A tryptophan on a β-strand marks this binding site, with arginines nearby and a loop rich in hydrophobic side chains alongside. The target is a RelE/StbE family addiction module toxin from Aquimonas voraii, or possibly one domain of it, and the binder is an 81-residue minibinder. All structures and binding outcomes here come from computer prediction, not from measurement.

Target sequence: MSTRSSPSGASILKVRWTRLALADFASAQRYIAAENPQAATDIARRIRVSVLKLVQFPYIGRPGDDLKSREWRVQRTPYLLVYRLSGDMIEIIRVWHEKRDPQLMR

Starting binder: QKTIKELKKELKELIKLAKKASKETGIPYSEIEFILGIEDILDNLDYSNYEISPEPLSKIVKELKKRYKKLKKKFKKKKKQ

Computed backbone of the complex, before any changes:
Amino acid sequence: MSTRSSPSGASILKVRWTRLALADFASAQRYIAAENPQAATDIARRIRVSVLKLVQFPYIGRPGDDLKSREWRVQRTPYLLVYRLSGDMIEIIRVWHEKRDPQLMR
Amino acid sequence: QKTIKELKKELKELIKLAKKASKETGIPYSEIEFILGIEDILDNLDYSNYEISPEPLSKIVKELKKRYKKLKKKFKKKKKQ
């Protein structure tokens, strides 16, 4: 259970990345950088911008099929941010290539 | 009480304003879109099956209009150098 920060009065969500999301991000960066280092930098920047957008507008992402998560497509990339909301926290649970088989993510 | 369609129309009008501002100031539209992210939001809403409630979208539209106004101040500074 996440804890709300009532004394501050802030409505800003805390951001947490799961271990799987960090691994997804690292794998995507390595894959892209092998072909185009500048594209890897650009995609990392776009992911950061997308996370900031989700902090501001946490309900903007499409509800996932499991109805427990939400999805946000990172603009001009083939990647989805899969995230969930828990109290005052947004948790990034996957960085998912739209067309890749889950078994190939690694 | 505004509908999702009406709110999306407001976002499209804001895109028109941003493109006009780009043309008038010489600031590349890609830079303005990077700051505002309006097309990004519309593209993602088209990806969804329109299950977003009007209230969250209304807050987004209001915030983007606020950001546009701040950006206009920045345009005035850049136009003067």
């Amino acid at each position: 259970m996440s804890t709300r920060s009532s004394p501050s009065g802030a409505s800003i969500l805390k951001v947490r990345w799961t271990r799987l999301a960090l691994a997804d991000f690292a794998s995507a960066q390595r894959y892209i950088a092998a072909e185009n280092p500048q594209a890897a930098t650009d995609i990392a920047r776009r992911i950061r911008v997308s996370v900031l957008k989700l902090v501001q507008f946490p309900y903007i992402g499409r509800p996932g099929d499991d109805l427990k998560s939400r999805e946000w497509r990172v603009q001009r990339t083939p990647y989805l941010l899969v995230y969930r909301l828990s109290g005052d926290m947004i948790e990034i649970i996957r960085v998912w290539h739209e067309k890749r088989d889950p078994q190939l993510m690694r | 009480q505004k509908t999702i369609k009406e709110l999306k129309k407001e976002l499209k009008e804001l895109i028109k304003l941003a493109k006009k501002a780009s043309k008038e100031t010489g600031i590349p539209y890609s830079e303005i879109e990077f700051i505002l992210g309006i097309e990004d939001i519309l593209d993602n809403l088209d990806y969804s099956n329109y299950e977003i409630s009007p209230e969250p979208l209304s807050k987004i539209v209001k915030e983007l209009k606020k950001r546009y106004k701040k950006l206009k101040k920045k345009f005035k500074k850049k136009k003067k150098q």

That tryptophan is the target's W72. Each step alters the current lead, meaning the best design so far, and is judged against it.

## Step 1: N44E

Binder N44, in helix 3, rests on target W72 and R73 and hydrogen-bonds to the R73 backbone. How would binding shift with N44E?

It would likely weaken, and no reliable pose emerges. Glutamate might seem suited to nearby arginines, but it is longer and lacks asparagine's hydrogen-bond donor, either of which may matter.

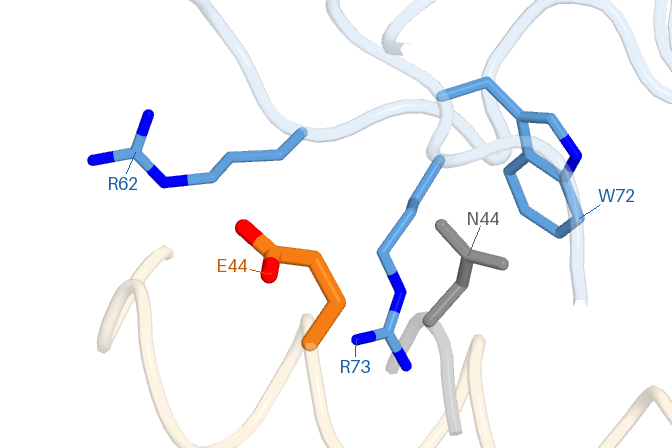
N44E laid onto the earlier pose near target R62, W72 and R73, with the old side chain gray, the new one orange and target residues blue. Throughout, dashed lines are the polar contacts of just the one model drawn; only those that persist from model to model count as bonds in the text.

## Step 2: I60Q

The binder's I60, in helix 4, lies against the target's F57 and I60. True or false: I60Q would boost predicted affinity?

False; it goes down, and the binder's placement becomes uncertain. A polar amide is probably a poor partner for two hydrophobic side chains.

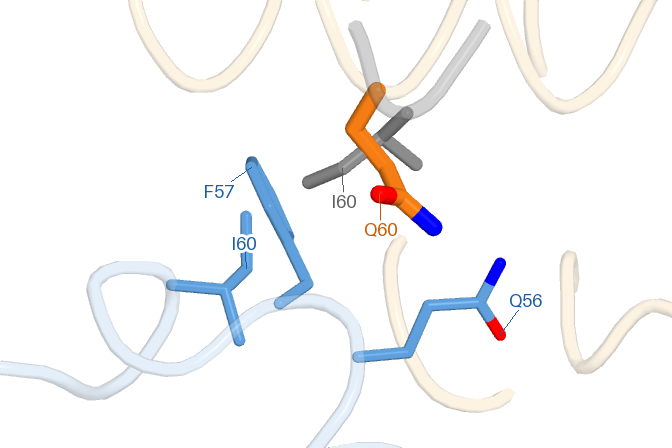
Binder I60Q with target Q56, F57 and I60.

## Step 3: R67M

Binder R67, also in helix 4, hydrogen-bonds to target Q56. Is the R67M variant predicted to bind more tightly than the current lead?

Yes, more tightly, and the swap is kept. Methionine lies against Q56, while elsewhere binder D40 loses its salt bridge to target K53. Keeping a long, flexible side chain while shedding positive charge may suit this basic surface.

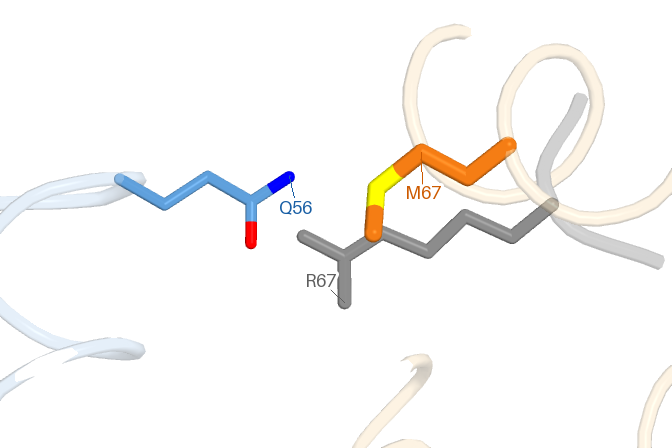
R67M beside target Q56.

## Step 4: N44H

Binder N44 still touches target W72 and R73. Would N44H give a tighter complex?

No; predicted binding is far weaker. Histidine hydrogen-bonds to the backbone of target I60 and R62 and touches I60, G61 and W72. However, the bond to R73 disappears, as does binder Y47's contact with that arginine. The ring may be too bulky to fit without disturbing its neighbors.

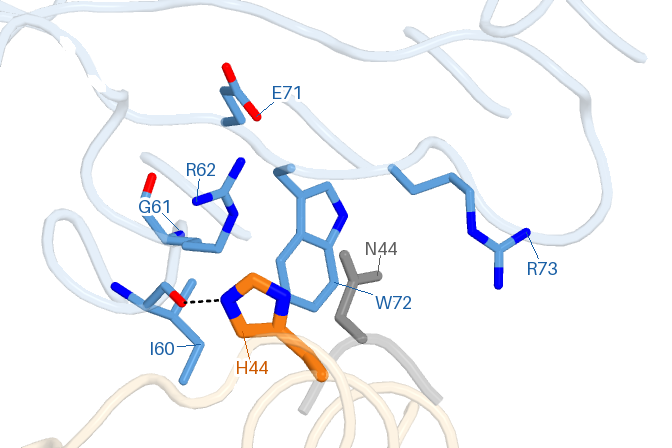
N44H among target I60, G61, R62, E71, W72 and R73.

## Step 5: D40T

Binder D40, in helix 3, sits against target W72 and Q75. Does D40T weaken or strengthen the modelled association?

It weakens it. Threonine touches the same two residues, so the contacts do not explain the loss.

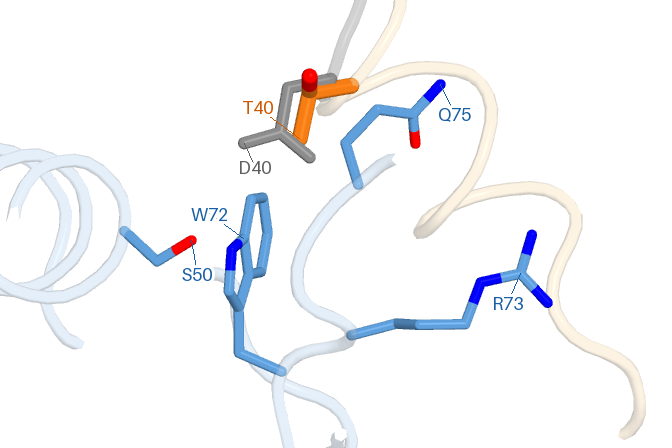
D40T with target S50, W72, R73 and Q75.

## Step 6: E31L

Binder E31, in helix 2, has no lasting contact with the target. Does E31L raise predicted binding?

It doesn't; it lowers it sharply, leaving no dependable pose. No lost contact accounts for this, though the glutamate may help draw the binder toward the target's arginines from a distance.

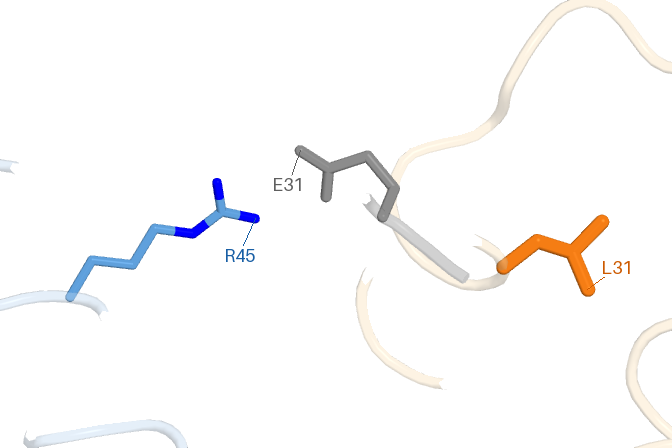
E31L laid onto the earlier pose near target R45.

## Step 7: N44D

Binder N44 offers its amide to the backbone of target R73, beside W72. What would N44D do to binding?

It would likely weaken greatly, and no convincing pose is found. Aspartate has nearly the same shape but is charged and cannot donate a hydrogen bond, which suggests that size alone is not enough.

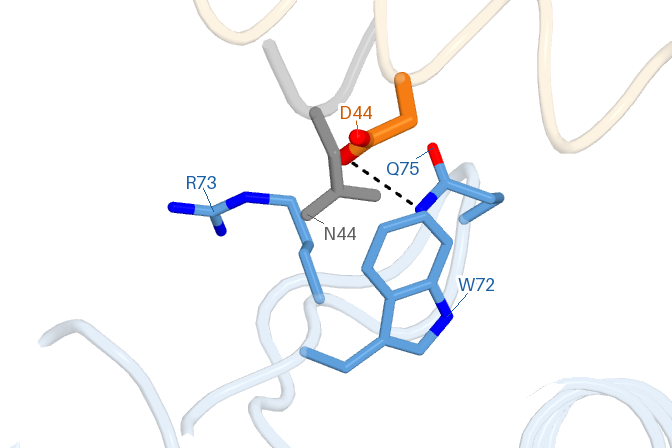
N44D with target W72, R73 and Q75.

## Step 8: F34V

Binder F34, in helix 2, leans on target R45 and V49. True or false: F34V would increase computed affinity?

False; it stays about level, and the current lead keeps F34. Valine only grazes those residues, so the ring's packing appears to add little in this pose.

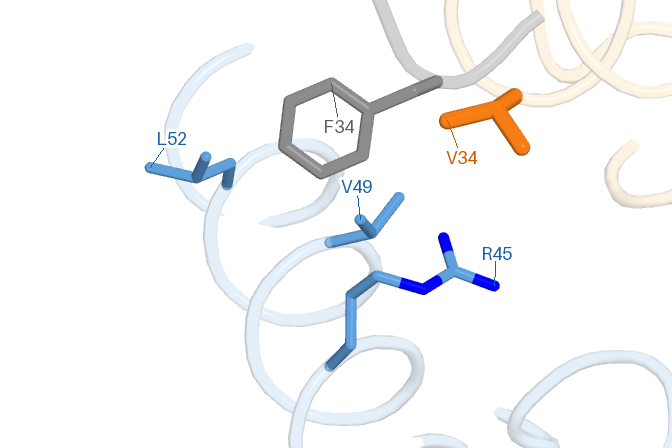
F34V near target R45, V49 and L52.

## Step 9: M67I

Binder M67 lies against target Q56. Is the M67I variant expected to bind more tightly than the current lead?

No, less tightly. Isoleucine hardly reaches Q56. Both side chains are hydrophobic, so methionine's advantage probably lies in its length and flexibility.

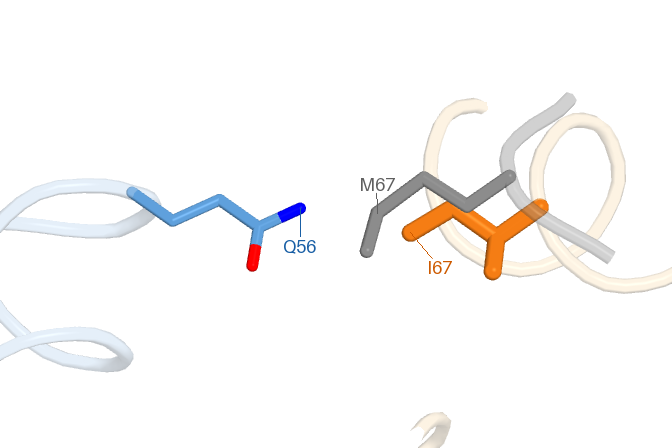
M67I beside target Q56.

## Step 10: N44L

Binder N44 combines packing on target W72 with its hydrogen bond to R73. Would the N44L variant hold the target more firmly?

No; modelled binding is much weaker, with no trustworthy pose. Leucine is similarly branched but forms no side-chain hydrogen bonds. Together, the four swaps here point to a need for a small, neutral, polar group.

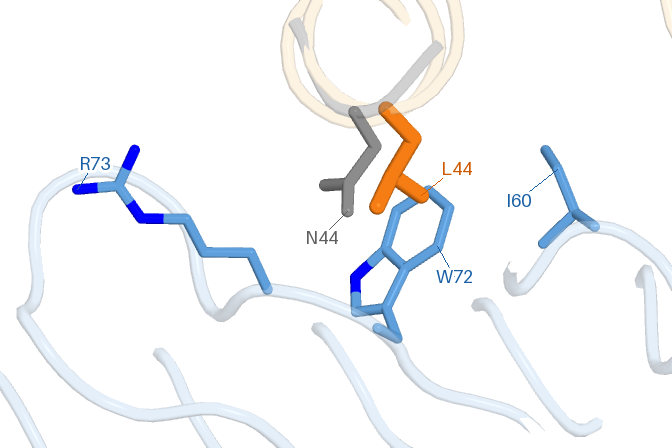
N44L laid onto the earlier pose near target I60, W72 and R73.

## Step 11: E33L

Binder E33, in helix 2, just brushes target Q75. Is E33L predicted to weaken or strengthen the association?

It weakens it greatly, and the binder has no well-defined position. So faint a contact hardly explains that. As with E31L, losing negative charge opposite a basic surface is a plausible cause.

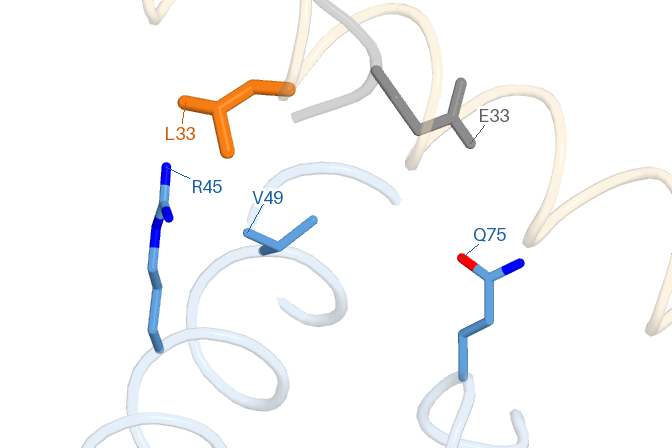
E33L laid onto the earlier pose near target R45, V49 and Q75.

## Step 12: E63V

Binder E63, in helix 4, rests on target F57. Does E63V improve computed binding?

It doesn't; it lowers it. Valine still touches F57, so the contacts give no clear reason. Lost charge or valine's poorer fit to a helix could contribute.

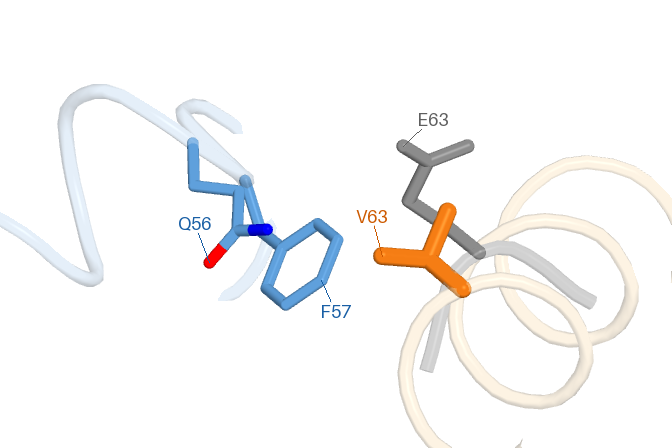
E63V with target Q56 and F57.

## Step 13: Y50A

Binder Y50, in a loop, hydrogen-bonds to the backbone of target Y59 and lies along I60, G61, R62 and P63. How would binding respond to Y50A?

It would likely fall steeply, and no credible pose remains. Alanine has neither the broad ring nor the hydroxyl, so it presumably gives up both the packing and the hydrogen bond.

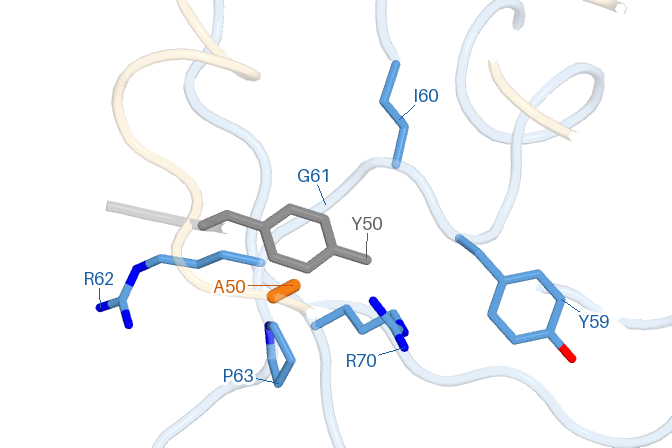
Y50A with target Y59, I60, G61, R62, P63 and R70.

## Step 14: P56E

Binder P56, in helix 4, makes no consistent target contact. True or false: P56E would boost predicted affinity?

True, it goes up, and the swap joins the current lead. Glutamate reaches target Y59 and lies against it. That contact may explain the gain, perhaps helped by the added negative charge.

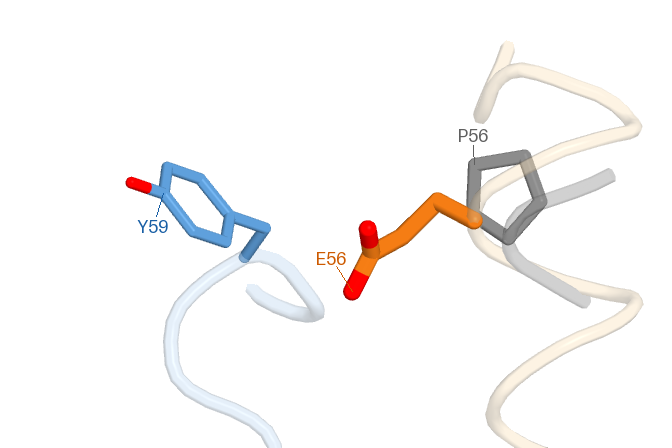
P56E beside target Y59.

## Step 15: D40Q and S48P

Binder D40 now touches target Q75, while binder S48, in a loop, touches target R62. With both D40Q and S48P, is the binder predicted to bind more tightly than the current lead?

Yes, more tightly, and both swaps are kept. The pose shifts. Q40 settles on target W72 and R73 and hydrogen-bonds to the R73 backbone, while P48 only skims target P63. Binder N44 gives up its W72 contact and its bond to R73, and binder Y47 also leaves R73.

In helix 2, binder S30 meets target R76, E31 forms a salt bridge with target R46, and E33 hydrogen-bonds to target Q75. This broader engagement may underlie the gain, but neither swap can be credited alone.

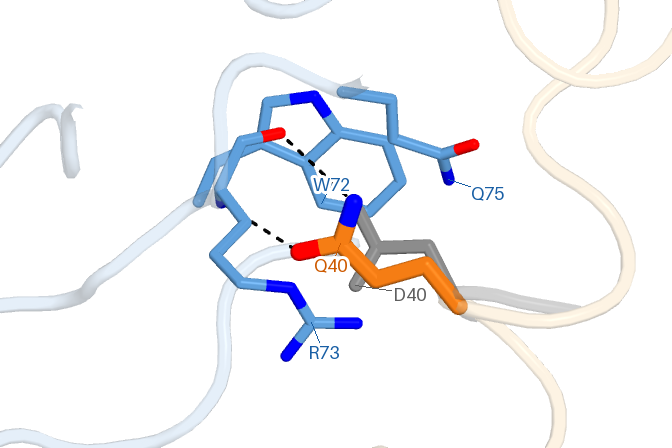
D40Q with target W72, R73 and Q75, the old binder laid onto the new pose.

## Step 16: Y47K

Binder Y47, in a loop, covers target R62 and P63. Would Y47K tighten the complex?

No; predicted binding is weaker. Lysine puts a positive charge close to R62, probably replacing favorable ring packing with repulsion.

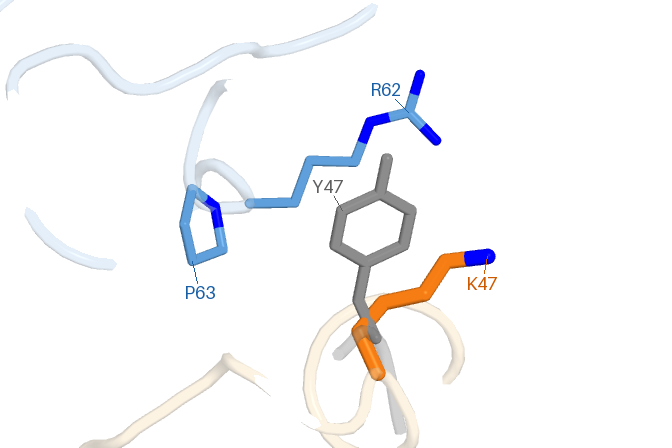
Y47K near target R62 and P63.

## What this target wants

The best design comes from step 15 and carries D40Q, S48P, P56E and R67M. It is predicted to bind far better than the starting binder, with a confidently modelled interface.

Final binder: QKTIKELKKELKELIKLAKKASKETGIPYSEIEFILGIEQILDNLDYPNYEISPEELSKIVKELKKMYKKLKKKFKKKKKQ

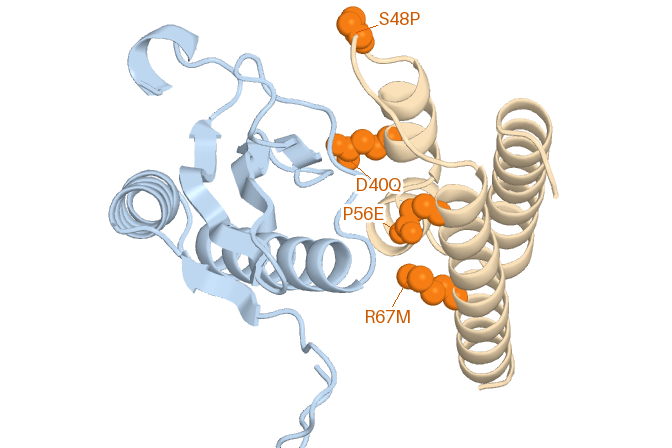
The final complex, with the target pale blue, the binder pale orange and side chains that differ from the start as orange spheres.

The predictions favor neutral amides at the center. Binder Q40, tested only together with P48, bonds to the backbone of target R73 and flanks W72 along with binder I41. Binder N44 now bonds to the backbone of target I60, and acidic, bulkier or nonpolar replacements all fared worse in the earlier pose.

Along the target loop from Y59 to P63, the predictions favor tyrosines at binder positions 47 and 50, with glutamate at 56. Target F57 is met by binder I60, E63, L64 and M67, where position 60 prefers a hydrophobic side chain and 67 a long, flexible, uncharged one.

In helix 2, they favor keeping binder E31, which ends up paired with target R46 and R76, and E33, which bonds to Q75. Position 34 tolerated a smaller side chain in the earlier pose. The predictions argue against a positive charge beside target R62, trimming binder Y50, or trading binder E31, E33 or E63 for hydrophobic residues, even where they seem to touch little.